# Reading a nanobody interface on a TfoX N-terminal domain

A glutamate projects from a helix of our target, a TfoX N-terminal domain-containing protein. In the starting complex it meets a tyrosine, a leucine and an arginine of the binder, a 126-residue nanobody.

Target sequence: MLDESITSEERFAVLVGELLSYPGVTPPADGRQAKKGFGASGLKVHDKIFAMLTRGRLIVKLPKARVDELVVSGDGERFDPRKNGRLMKEWLVLEPTSQIEWLALAREALAFVSAQH

Starting binder: EVQLVESGGGVVQPGGSLRLSCAASGFTLGSYNMYWYRQAAGIERELIASIFKTGYTFYVKSVKGRFTISRDNSENTMYLQMNSLRAEDTGLYYCAKFKGSAAGIPLRGIRENMYWGQGTLVTVSS

Folding the sequences together gives this model.
Amino acid sequence: MLDESITSEERFAVLVGELLSYPGVTPPADGRQAKKGFGASGLKVHDKIFAMLTRGRLIVKLPKARVDELVVSGDGERFDPRKNGRLMKEWLVLEPTSQIEWLALAREALAFVSAQH
Amino acid sequence: EVQLVESGGGVVQPGGSLRLSCAASGFTLGSYNMYWYRQAAGIERELIASIFKTGYTFYVKSVKGRFTISRDNSENTMYLQMNSLRAEDTGLYYCAKFKGSAAGIPLRGIRENMYWGQGTLVTVSS
Repeated sequence: MLDESITSEERFAVLVGELLSYPGVTPPADGRQAKKGFGASGLKVHDKIFAMLTRGRLIVKLPKARVDELVVSGDGERFDPRKNGRLMKEWLVLEPTSQIEWLALAREALAFVSAQH
Repeated sequence: EVQLVESGGGVVQPGGSLRLSCAASGFTLGSYNMYWYRQAAGIERELIASIFKTGYTFYVKSVKGRFTISRDNSENTMYLQMNSLRAEDTGLYYCAKFKGSAAGIPLRGIRENMYWGQGTLVTVSS
């Protein structure tokens, strides 16, 4: 079996293409339209970010209990956007080696954030 | 039967331009997310650009600003305009489409669940 190396960019592109068909989902901002700040280049539903790709890592917004599960299983870590030890409770940074399907996890995030609308 | 036929490859000097075409048959191209990949010698195929059925385009960092993906739904054809070509752009260029929906397909199985063309060769040499 050939070892297939799929880049984080390829994984995220497929995820974006599949999720753009959902009501209220808008694409990540490109460089010429990007606004500064946290989550400015993320995939949004009703203007709220639920998924983004940063430095090769998928970052998704999930319920706290779900984030806790995935940290315990070794599939991710809590997001620390300022790298100062203040961990966000509802954001998961997925481990690059995790076997969790990105599209499935992003669909969970879409559902969670959509329910807040 | 789904078929994808790439054309427009050739030999060009660094800084030059080429326009690739992907003629599709057996499906309506504008109704699906479409992808351009390239393969350099000794390397696995890599995604370089996508045009989604919504019209949104995505580019990997190495080609963004130099390549432009587009489509003409009346011709059922996708294009890749490649400007400011570099030696590292040399390779075999493929267009691709998922056989069905990507929902439920494992990410490590993405390429196995695509239809591919035969590729068109781009050589950038001085």

That glutamate is target Glu10. Numbering is sequential along each chain and follows no antibody scheme. All structures here are predictions, and all effects on binding are computed from them rather than measured. Each trial edits the incumbent, the best binder so far, and is compared with it.

## CDR2 and CDR3 along the helix

Trial 1 combines F58V in CDR2 with L107V in CDR3. Binder Phe58 rests on target Ala13, while binder Leu107 lies against target Arg11 and Trp102 and hydrogen-bonds through its backbone to Glu101. The variant's predicted affinity, compared with the incumbent's, is far lower. No reliable pose emerges. Valine may be too short at either position, but the pair cannot tell us which.

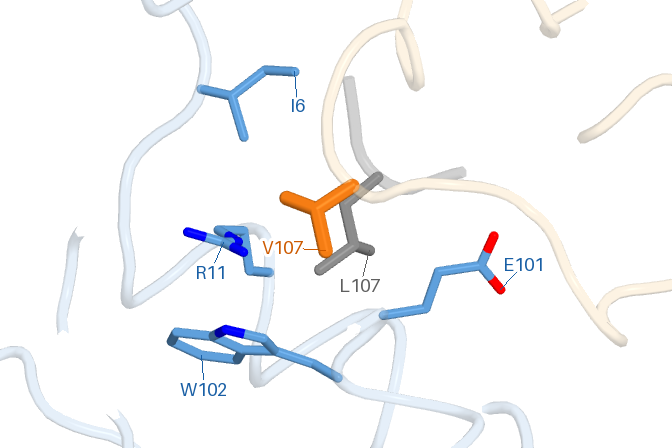
L107V beside target Ile6, Arg11, Glu101 and Trp102, with the old side chain gray, the new one orange and target residues blue. Dashes in these pictures mark polar contacts in a single prediction; the text counts only contacts that most of the models share.

Trial 2 makes A103S in CDR3, where the alanine grazes target Glu18 and Leu103. With A103S, predicted affinity stays about where it was. The serine hydrogen-bonds to target Arg107, while binder Leu107 loses target Trp102. Gain and loss may cancel, and the starting design remains the incumbent.

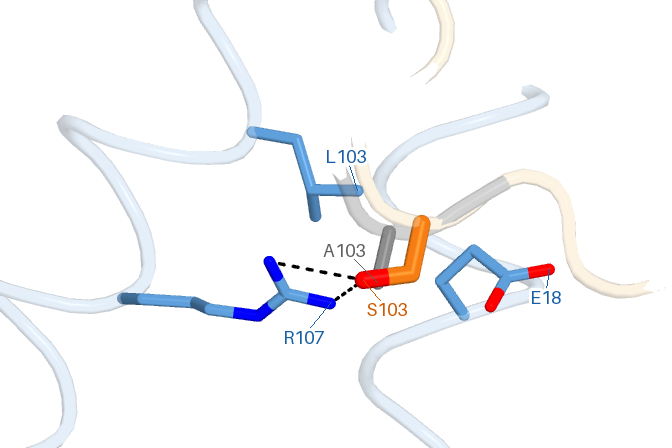
A103S with target Glu18, Leu103 and Arg107.

Trial 3 makes F58M, replacing the CDR2 ring that sits on target Ala13. Note that F58M improves predicted affinity, so it is carried forward. Methionine reaches target Phe12 and Val16 as well as Ala13, although binder Leu107 loses its Glu101 hydrogen bond and Trp102 contact. A long, flexible chain probably follows this hydrophobic surface better than a rigid ring.

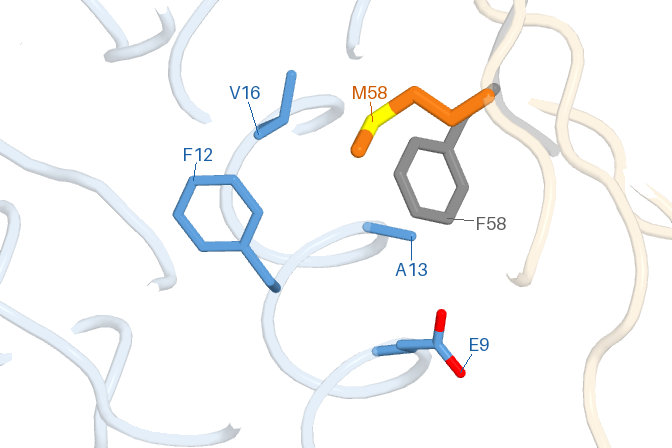
F58M with target Glu9, Phe12, Ala13 and Val16.

Trial 4 makes R108K in CDR3, where the arginine has no lasting target contact. Evaluated computationally, R108K neither helps nor hurts binding appreciably. Lysine keeps the charge and only brushes target Glu4, which may explain the indifference. Arginine stays.

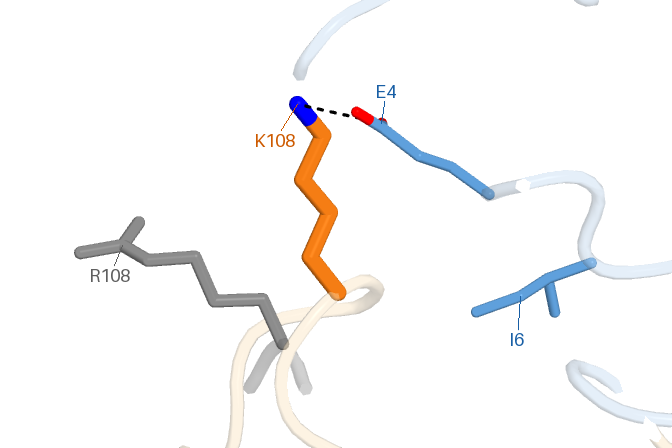
R108K with target Glu4 and Ile6, the old binder laid onto the new pose.

Trial 5 pairs L107I with R108V. Binder Leu107 now only skims target Glu101, and binder Arg108 is still unengaged. The pair leaves the nanobody a weaker predicted binder and is dropped. Isoleucine meets target Thr7 and Arg11, valine finds no partner, and binder Glu44 and Arg111 both lose target Ser5. Adjacent beta-branched residues may reshape the loop, though neither can be blamed alone.

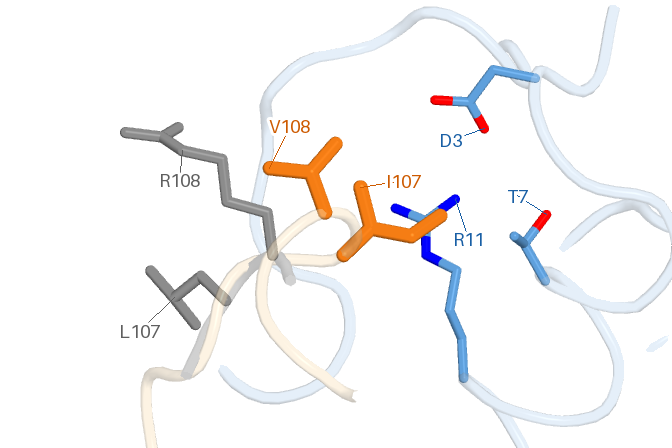
L107I and R108V with target Asp3, Thr7 and Arg11, the old binder laid onto the new pose.

## Around target Val14 and Glu101

Trial 6 brings N33Y and Y35Q to CDR1. Binder Asn33 sits against target Gly17 and hydrogen-bonds to its backbone, while binder Tyr35 lightly touches target Val14. This variant's computed affinity is far below the incumbent's, and no dependable pose is found. Glycine allows a close approach that a bulky tyrosine might obstruct, but losing the ring at position 35 could equally be responsible.

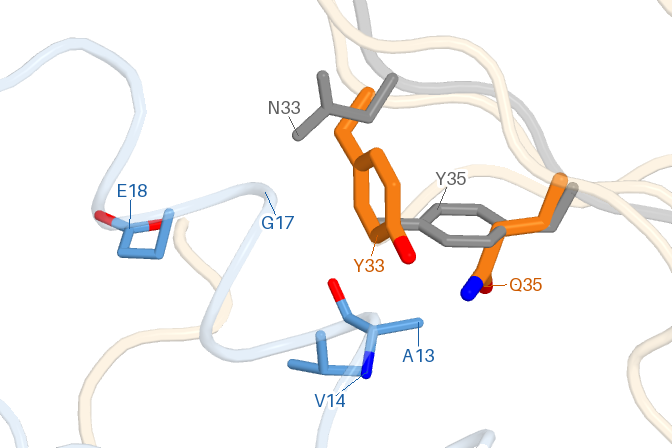
N33Y and Y35Q with target Ala13, Val14, Gly17 and Glu18.

Trial 7 makes P106S, replacing a CDR3 proline that has no stable target contact. With P106S, modelled affinity rises, and the edit joins F58M in the incumbent. The serine hydrogen-bonds to target Glu101. Elsewhere, binder Asn33 and Phe98 gain target Glu18 and binder Tyr35 settles onto target Val14, while contacts with target Glu9 and Phe12 lapse. The benefit may come from pairing a hydroxyl with a carboxylate, from freeing the backbone, or both.

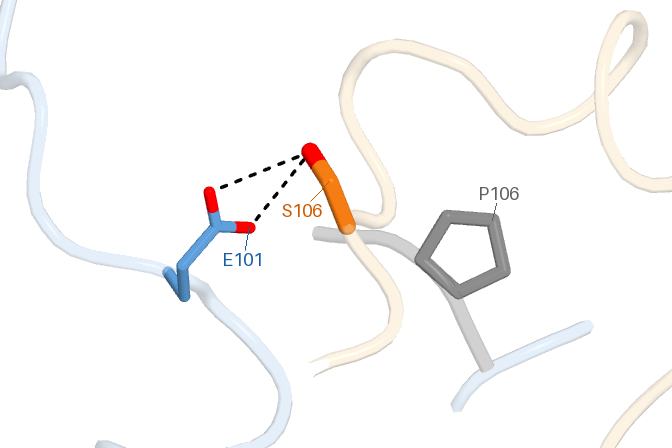
P106S with target Glu101, the old binder laid onto the new pose.

Trial 8 combines L107F and I110L in CDR3. Binder Leu107 now nestles among target Arg11, Val14, Leu15 and Leu103, its backbone bonding to Arg11 and Glu101. Binder Ile110 covers target Glu10, Arg11 and Val14. Note that the pair leaves predicted affinity essentially as is, so it is not kept. Phenylalanine touches target Arg11, Val14 and Trp102, and the new leucine touches Ile6, Glu10 and Val14. Both still cover Val14, plausibly why they are tolerated.

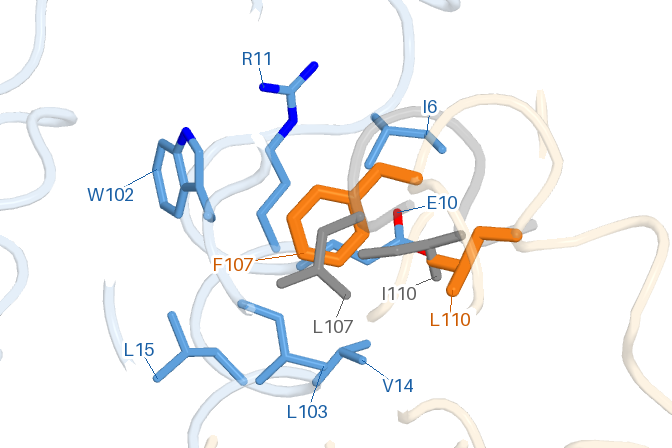
L107F and I110L with target Ile6, Glu10, Arg11, Val14, Leu15, Trp102 and Leu103.

Trial 9 makes Y35I, at the CDR1 tyrosine lying on target Val14. In the computed evaluation, Y35I hurts binding badly. With no trustworthy pose we cannot inspect new contacts, but hydrophobicity alone appears insufficient here.

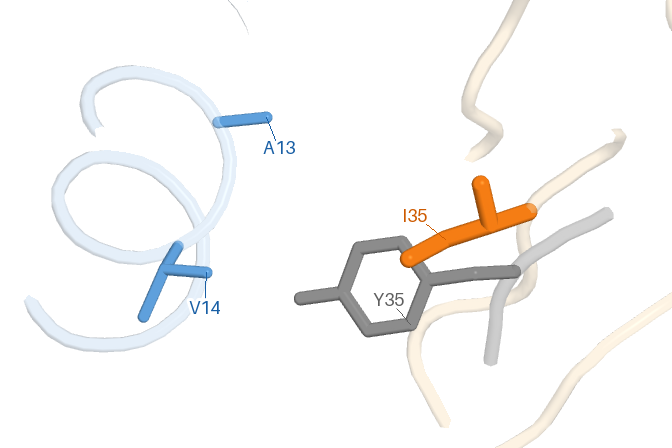
Y35I with target Ala13 and Val14.

## The helix face from target Leu20 to Glu10

Trial 10 makes T54V in CDR2, where threonine just reaches target Leu20. T54V leaves the nanobody about as good a binder in the prediction. Valine makes fuller contact with that leucine, but this probably peripheral patch seems to add little. Threonine stays.

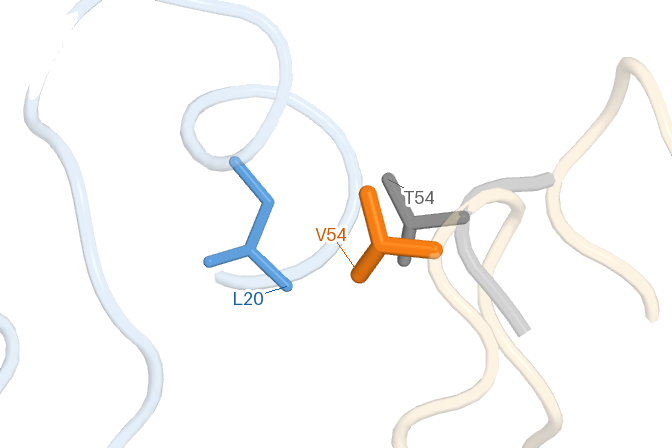
T54V with target Leu20.

Trial 11 makes I110N, at the CDR3 isoleucine spanning target Glu10, Arg11 and Val14. The variant's expected affinity is far lower than the incumbent's. The pose shifts, asparagine merely grazes target Glu4, and binder Ser106 loses its bond to target Glu101. A polar amide is probably a poor partner for valine and the aliphatic stems of charged residues. That fits the tolerance of leucine in trial 8.

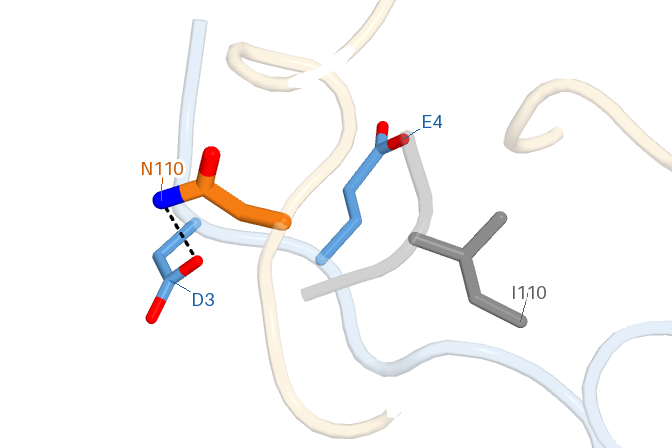
I110N with target Asp3 and Glu4, the old binder laid onto the new pose.

Trial 12 pairs F98L with G104D in CDR3. Binder Phe98 lies against target Val14 and Glu18, while binder Gly104 has no persistent contact. With these edits, predicted affinity rises, and both are carried forward. Leucine only brushes target Val14 and aspartate finds no steady partner, so their own contacts do not explain the gain.

Elsewhere, binder Tyr56, Met58 and Val60 gain target Pro28, Phe12 and Glu9 respectively, while hydrogen bonds to target Arg11, Glu18 and Ser21 are lost. The binder may sit better on its CDR2 side, but neither edit can take sole credit.

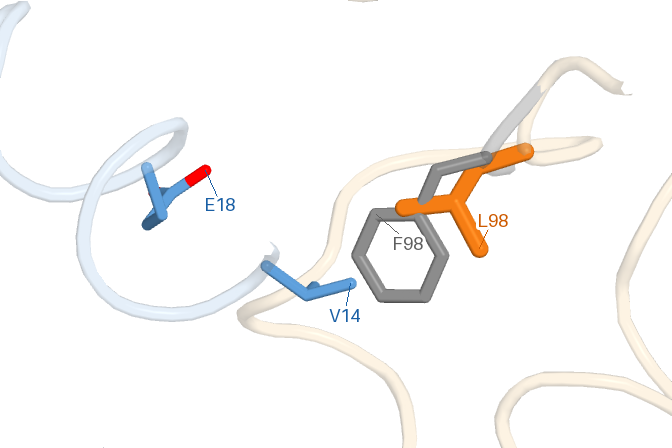
F98L with target Val14 and Glu18.

Trial 13 combines A103N and R111L in CDR3. Binder Ala103 skims target Glu18, Leu103 and Arg107, and binder Arg111 forms a salt bridge with target Glu10. Note that the pair greatly weakens predicted affinity. Asparagine hydrogen-bonds to target Arg107, leucine holds no target contact, and the framework lets go of target Glu9. Since serine made a similar bond harmlessly in trial 2, the lost salt bridge is the likelier cause, though it is not isolated.

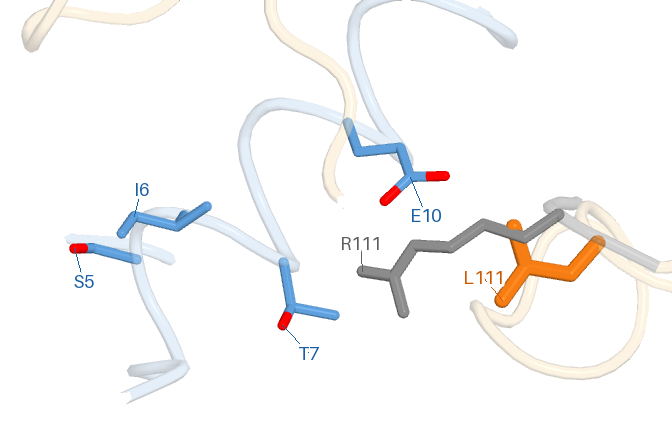
R111L with target Ser5, Ile6, Thr7 and Glu10.

## The helix and its flanking loops

Trial 14 makes M58F, restoring the original CDR2 residue where methionine touches target Phe12, Ala13 and Val16. As modelled, M58F hurts binding, so methionine stays. The ring reaches only Ala13, and hydrogen bonds to target Pro28 and Glu9 disappear. This mirrors trial 3 in a different background, strengthening the inference that flexible reach matters.

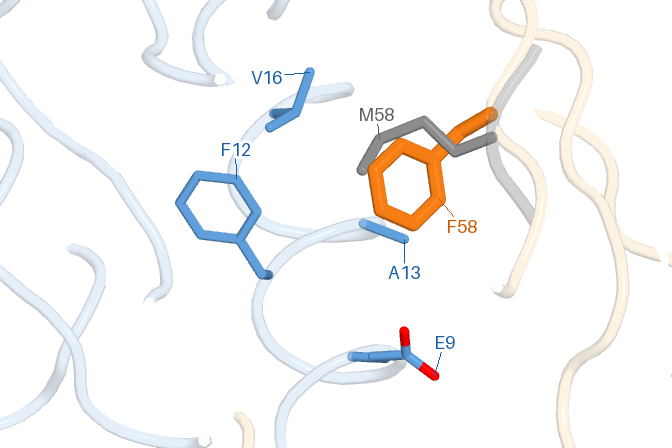
M58F with target Glu9, Phe12, Ala13 and Val16.

Trial 15 pairs S106Y with R108M in CDR3. Binder Ser106 hydrogen-bonds to target Glu101. Binder Arg108 now forms a salt bridge with that glutamate, bonds to the backbone of target Ser98, and lies against target Gln99 and the like-charged Arg11. The pair leaves the nanobody a much weaker predicted binder. Neither new residue engages the target, and binder Leu107 loses target Arg11 and Val14. Removing these polar partners of Glu101 probably unmoors the loop.

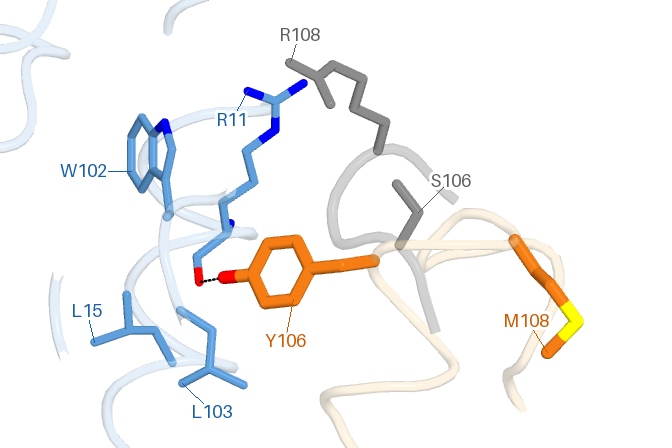
R108M and S106Y with target Arg11, Leu15, Trp102 and Leu103, the old binder laid onto the new pose.

Trial 16 makes Y35V in CDR1, where the tyrosine still rests on target Val14. The variant's predicted affinity is far below the incumbent's. Valine makes no lasting contact, binder Asn33 loses target Gly17, and binder Met58 loses target Ala13. As with isoleucine, a shorter branched chain probably cannot replace the ring's reach and breadth.

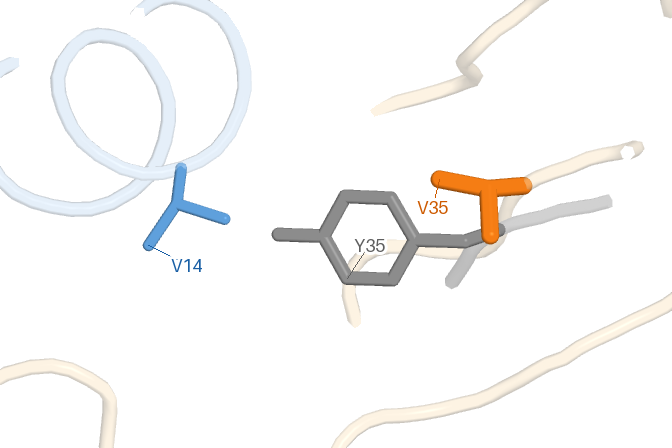
Y35V with target Val14.

## The interface as a whole

The best design is the one from trial 12, carrying F58M, F98L, G104D and P106S. It is predicted to bind far better than the start, and its interface is modelled with confidence.

Final binder: EVQLVESGGGVVQPGGSLRLSCAASGFTLGSYNMYWYRQAAGIERELIASIFKTGYTMYVKSVKGRFTISRDNSENTMYLQMNSLRAEDTGLYYCAKLKGSAADISLRGIRENMYWGQGTLVTVSS

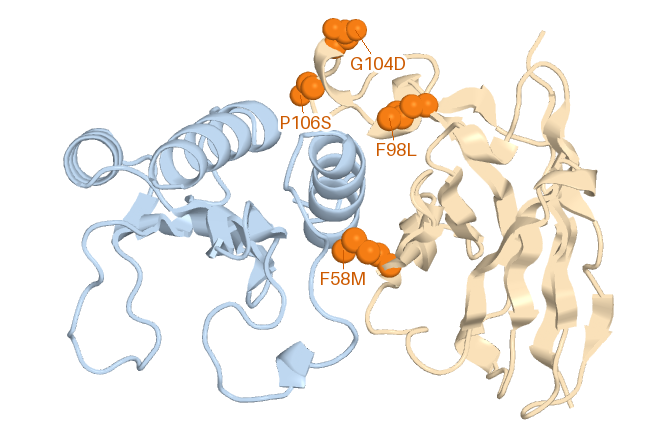
The whole final complex, with the target pale blue, the binder pale orange and side chains that differ from the start as orange spheres.

The predictions favor hydrophobic cover along the target helix. On the binder, that means flexible methionine at 58 over target Phe12, Ala13 and Val16, tyrosine at 35 on target Val14, and sizeable nonpolar side chains at 107 and 110 around target Arg11 and Val14. Binder Phe52 and Tyr56 extend the cover toward target Leu20 and Pro28, though no trial tests them.

They also favor polar partners for the target's glutamates: binder Arg111 for Glu10, and binder Ser106 and Arg108 for Glu101. Binder Asn33 suits the backbone of target Gly17. Support for keeping the asparagine and the arginines comes from paired edits, as does support for binder Leu98 and Asp104.

In the binder, the predictions argue against small branched residues at 35, phenylalanine in place of methionine at 58 and a polar amide at 110. More tentatively, they discourage beta-branched residues at 107 and 108, and trading the glutamates' polar partners for hydrophobic side chains.